Reading a minibinder interface on a Bacteroidales PIN domain

The target is a PIN domain-containing protein from Bacteroidales, and the sequence here may be just one domain of it. The site is mostly helical and mixes nonpolar side chains with charged ones. A 75-residue minibinder meets it with two helices. All structures and binding effects here are computed, and none is measured.

Target sequence: MEIIVNDTNIFIDLHSIGLLDCLCELPYEIRTVDFVMAEISEPRQRGEMERLAAAGKIKVESFTPEELMEIVDEHSAVSGNLSIPDCSVCYYARKHGITLLTGDRQLRKYAEAEKLTVRGILFVFDELVAYSVVSSEVAAAKLKELYSINVRLPKSEIQRRIDLWDKAE

Starting binder: DEDDEEEEEEKKDAEKEVLELIKAFLIAILKLFKKFNDGDDDDEDSWEKIFEFILSLFKVLKYRIKEVKRREESQ

Each mutant is built on, and compared with, the template: the best design so far. Substitutions always refer to the binder.

Is A24->K + K49->H + R64->T a good idea or a bad idea for binding? On helix 1, A24 rests against target P65. On helix 2, K49 lies against target H75 and S76, and R64 forms a salt bridge with target D34.

Prediction: Bad idea; binding drops sharply. The model finds no reliable placement for the binder, so there are no new contacts to read and no single substitution to blame.

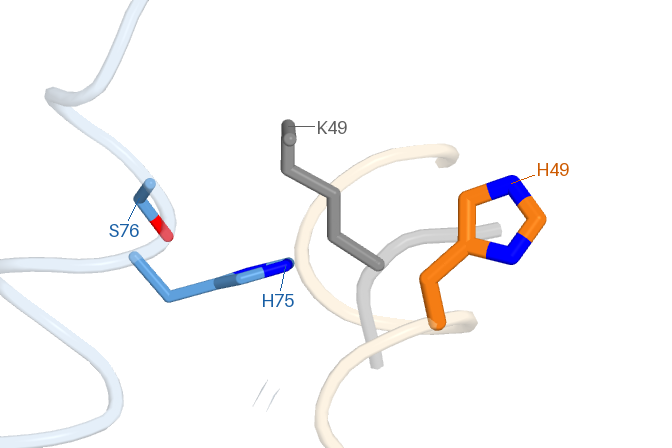
K49->H near target H75 and S76, with the mutant overlaid on the template's pose, the old side chain gray, the new one orange and target residues blue. Here and below, any dashes link polar atoms that lie close in one sampled model; some don't hold up in repeat predictions, and the text doesn't count them.

Does K31->R + F53->L + Y63->H improve complementarity with the target? K31 on helix 1 touches target M69. On helix 2, F53 covers target V72 and I84, while Y63 lies across target D34, M37 and A38.

Prediction: No, binding is much worse, and the binder's position becomes uncertain. Shrinking both aromatic side chains may remove needed packing, though K31->R could also contribute.

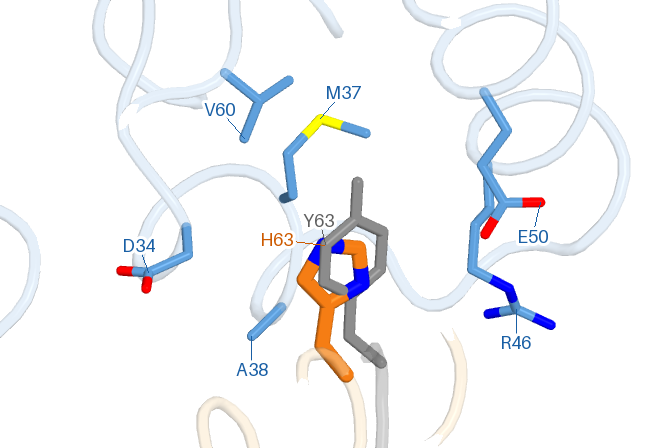
Y63->H beside target D34, M37 and A38.

How does F25->L + R64->A + R70->A rate: helps, hurts or neutral? F25 on helix 1 meets target L68. On helix 2, R64 and R70 pair with target D34 and E50, respectively.

Prediction: It hurts badly, leaving no trustworthy complex. Alanine offers no polar group to either carboxylate, a plausible cost that cannot be separated from the loss of the F25 ring.

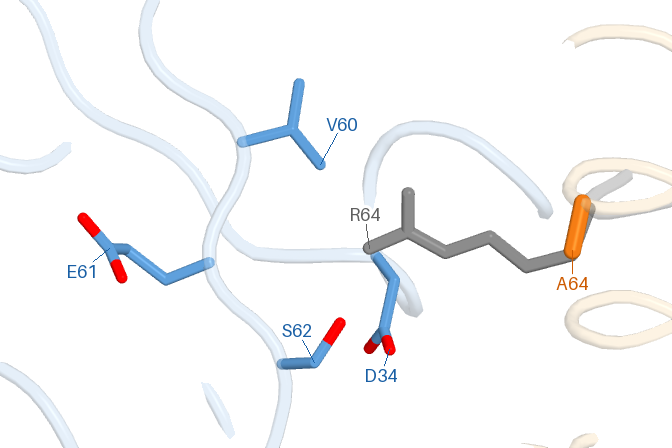
R64->A near target D34, V60, E61 and S62.

Can the F25->M + S56->L + R64->S mutant out-bind the template? F25 touches target L68, S56 on helix 2 sits against target F35 and I84, and R64 pairs with target D34.

Prediction: No, it falls far short, with no dependable binding arrangement. Leucine looks suited to those nonpolar neighbors, but any benefit is hidden in this combination.

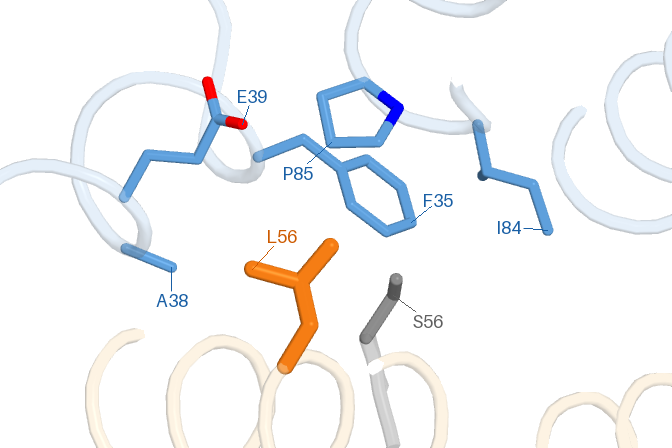
S56->L near target F35, I84 and P85.

Is K49->P good or bad for binding? The lysine leans on target H75 and S76.

Prediction: Neither, really. Binding holds about steady, and the template stays. Proline only grazes those residues, suggesting that the lysine's contacts matter little. Proline usually disrupts helices, but no net penalty appears here.

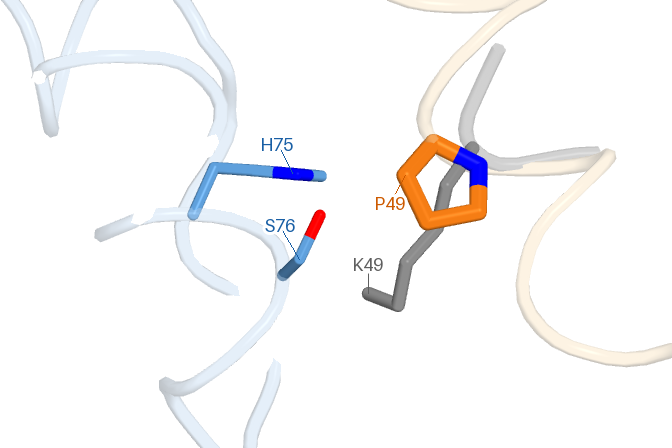
K49->P beside target H75 and S76.

Does R64->N make a better match to the target? The long, positive arginine forms a salt bridge with target D34.

Prediction: Yes, binding improves, and this mutant becomes the template. N64 hydrogen-bonds to target D34. Elsewhere, binder K31 gains target P65, binder F53 gains target L68, and binder K66 forms a salt bridge with target E50. Binder A24 and F25 lose their packing against target P65 and L68.

The shorter amide may let the helices settle better while still serving the aspartate. Charge is evidently dispensable at binder position 64. Threonine, alanine and serine may lack the reach, but they appear only alongside other substitutions.

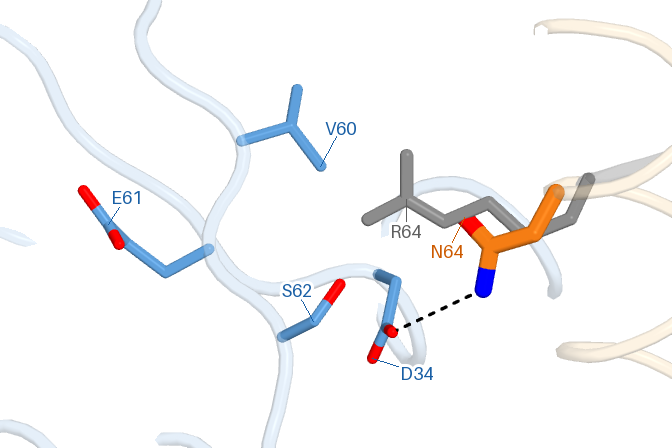
R64->N beside target D34, with target V60, E61 and S62 nearby.

Rate K35->S + F53->L + R70->K: helpful, harmful or neutral? Binder K35, on helix 1, touches target M69 and pairs with target D73. F53 now covers target L68, V72 and I84, and R70 now rests on target A54.

Prediction: Harmful. Binding weakens, and the binder shifts. S35 merely brushes target S76, while L53 meets target H75 and I84 and leaves L68 and V72. K70 forms a salt bridge with target E50, and binder A24 and A28 gain packing, but binder I27, K31 and S56 lose some. The gains probably fail to repay the lost D73 pairing and aromatic coverage.

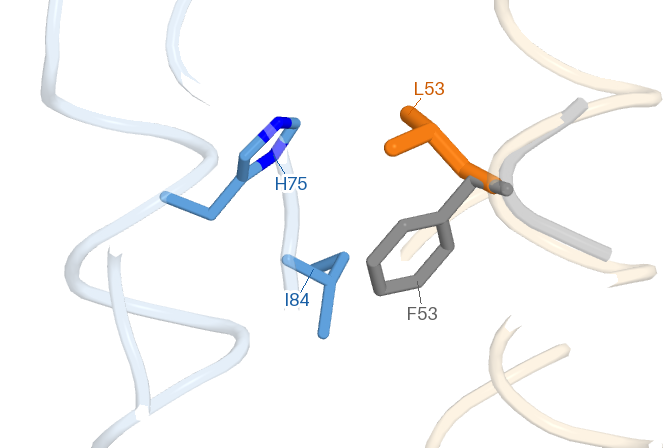
F53->L near target H75 and I84, with the template overlaid on the mutant's pose.

Is the I27->F + L57->N + E67->K mutant predicted to out-bind the template? I27 on helix 1 touches target P65. On helix 2, L57 nestles against target F35 and L68, and E67 sits near the like-charged target E50.

Prediction: No, it is far weaker, and the model cannot place it with confidence. Reversing the charge at 67 looks attractive, but burying a polar asparagine among nonpolar residues may cost more. The bulkier F27 is another suspect.

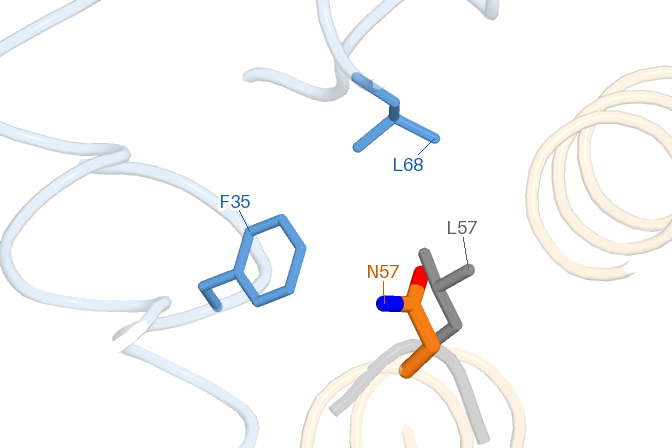
L57->N beside target F35 and L68.

Good idea or bad idea: L32->W + F53->I + Y63->M? L32 on helix 1 touches target V72, F53 spans target L68, V72 and I84, and Y63 covers target D34, M37 and A38.

Prediction: Bad idea; affinity falls steeply, and no convincing complex emerges. All the replacements are hydrophobic, so shape may be the issue: tryptophan could crowd the interface, while both helix 2 rings are gone.

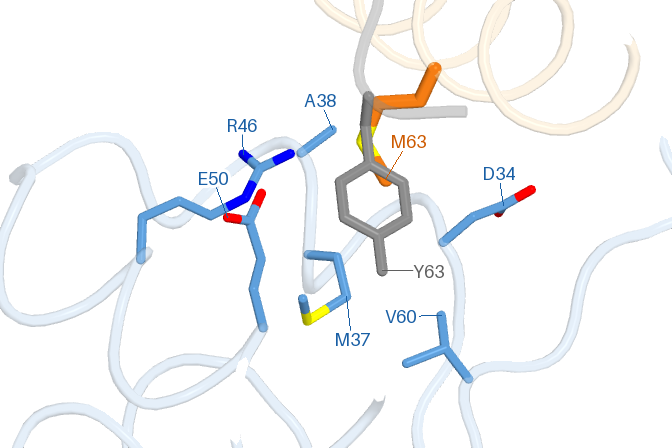
Y63->M near target D34, M37 and A38.

Does I27->K + K31->M + K66->R improve the fit at the interface? I27 touches target P65, and K31 touches target P65 and M69. Binder K66, on helix 2, pairs with target E50 close to the positive target R46.

Prediction: Yes, binding improves, and all three substitutions enter the template. K27 keeps target P65 and adds a salt bridge with target E66. M31 lies against target P65, E66 and M69. Binder R66 retains the E50 bridge and packs against target R46 despite their like charges.

Helix 1 seems to place its chemistry better, with a positive tip reaching the glutamate and a flexible nonpolar chain over proline and methionine. Individual contributions remain unknown.

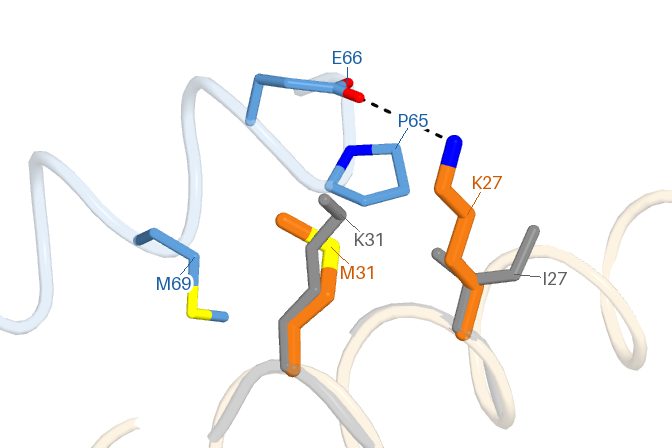
K31->M and I27->K beside target P65, E66 and M69.

Does R70->I help, hurt or leave binding alone? By now the arginine only skims target A54.

Prediction: Roughly neutral, so R70 stays. I70 makes glancing contact with target E50, and binder E67 now packs against that glutamate. Position 70 appears peripheral in this template.

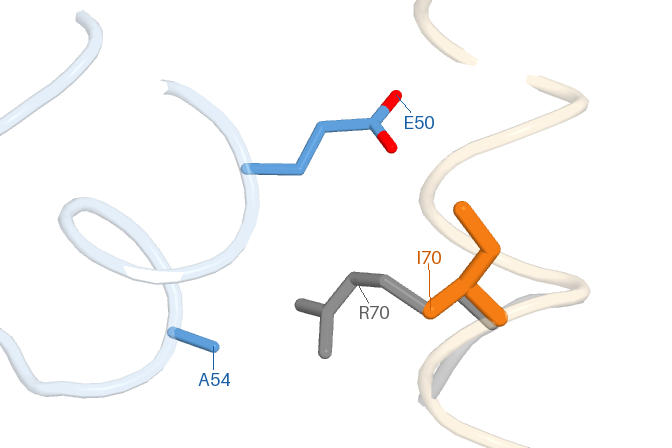
R70->I near target E50 and A54.

Can K35->R + Y63->D + E67->N outdo the template? Binder K35 touches target M69 and pairs with target D73. Y63 covers target D34, M37 and A38, and E67 lies near target E50.

Prediction: No, it falls well behind, with no credible docked structure. Y63->D is a reasonable suspect because it removes a ring and brings negative charge near target D34, though its effect is not isolated.

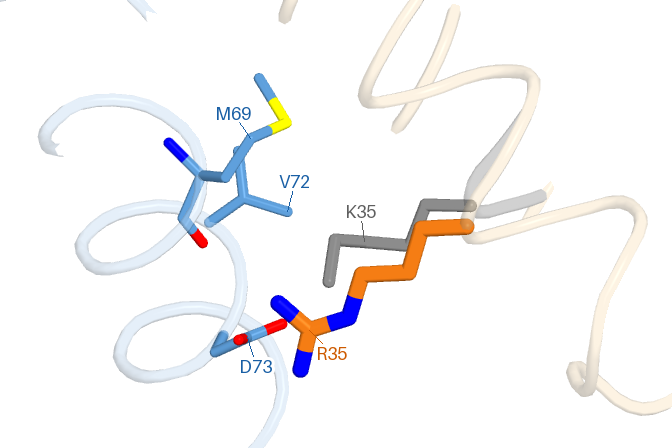
K35->R near target M69, V72 and D73, with the mutant overlaid on the template's pose.

Is K16->E + A24->Q + S56->H a good move or a bad one? K16 on helix 1 has no lasting target contact, A24 scarcely reaches target P65, and S56 meets target F35 and I84.

Prediction: A good one; affinity rises, and the template takes all three. Q24 packs against target P65, and H56 reaches target P85 as well as F35 and I84. E16 still has no steady partner. Binder K49 loses a hydrogen bond to the target S76 backbone, and binder L57 loses target F35.

The larger side chains at 24 and 56 probably fill spare room. Size is no guarantee, since lysine and leucine at these respective positions appear in mutants predicted to be much weaker.

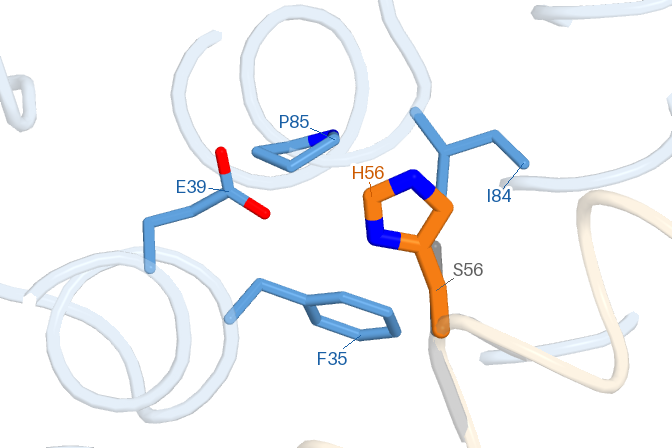
S56->H beside target F35, I84 and P85.

Does Y63->F complement the target better? The tyrosine now lies against target D34, M37, A38 and V60.

Prediction: No, binding is essentially unchanged, and Y63 is kept. Phenylalanine touches the same residues, suggesting that the ring does the work and the hydroxyl adds little.

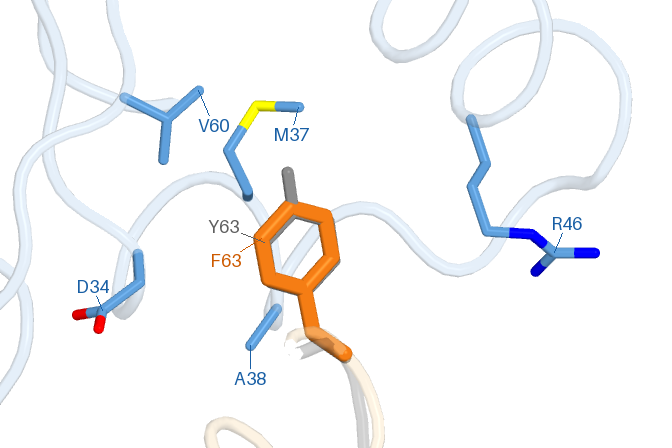
Y63->F against target D34, M37, A38 and V60.

How would you rate K49->Y: helps, hurts or neutral? The lysine is now only faintly in touch with target S76.

Prediction: About neutral; the template is unchanged. Y49 packs against target V72 and H75 and hydrogen-bonds to H75, while binder K35 gains target V72. The added contacts do not explain the flat result.

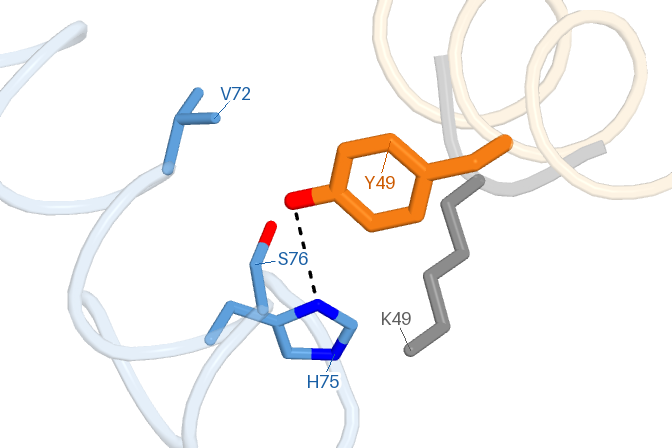
K49->Y beside target V72, H75 and S76.

Can F53->V + Y63->F + R71->N out-bind the template? F53 spans target L68, V72 and I84, and Y63 covers target D34, M37, A38 and V60. R71 on helix 2 has no persistent target contact.

Prediction: No, it falls short and is not kept. V53 retains target V72 and I84 but loses L68. F63 preserves the tyrosine's contacts, and N71 has no steady partner. Since Y63->F alone is about neutral, the smaller side chain at 53 is the likeliest cause.

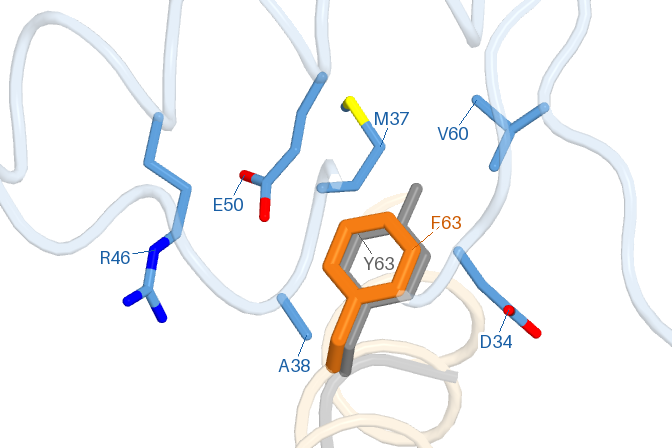
Y63->F near target D34, M37, A38 and V60.

The best design carries K16->E + A24->Q + I27->K + K31->M + S56->H + R64->N + K66->R. It is predicted to bind far better than the starting binder, with a confidently modelled interface.

Final binder: DEDDEEEEEEKKDAEEEVLELIKQFLKAILMLFKKFNDGDDDDEDSWEKIFEFILHLFKVLKYNIREVKRREESQ

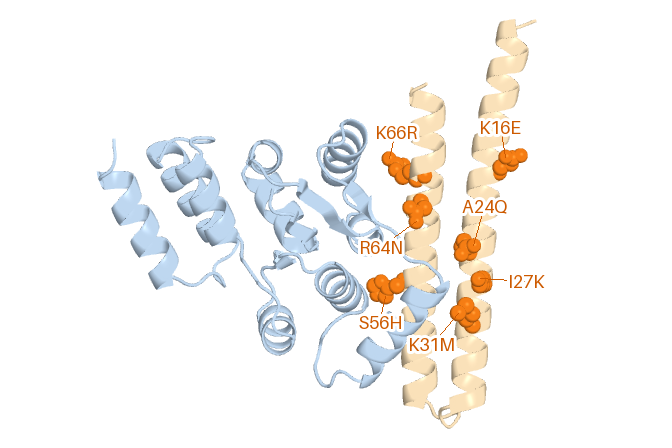
The whole final complex, with the target pale blue, the binder pale orange and side chains that differ from the start shown as orange spheres.

The predictions favor a nonpolar center: binder F53 over target L68, V72 and I84, flanked by binder L32, L57 and V60. They also favor tyrosine or phenylalanine at binder 63, over target M37 and A38. With support only from combined substitutions, they favor binder H56 against target F35, I84 and P85, and binder Q24, K27 and M31 around target P65.

Around that center, the clearest predicted gain comes from the short amide of binder N64 meeting target D34. The favored design also places positive binder side chains against target acids: K27 with E66, K35 with D73, K59 with E39, and R66 with E50. Binder positions 49 and 70 appear tolerant but offer no gain from the single substitutions tried.

The predictions argue against shrinking binder F53, replacing the six-membered ring at 63, making L57 polar or removing the charge of K35. Each warning comes from mutants with several substitutions, so it remains an inference.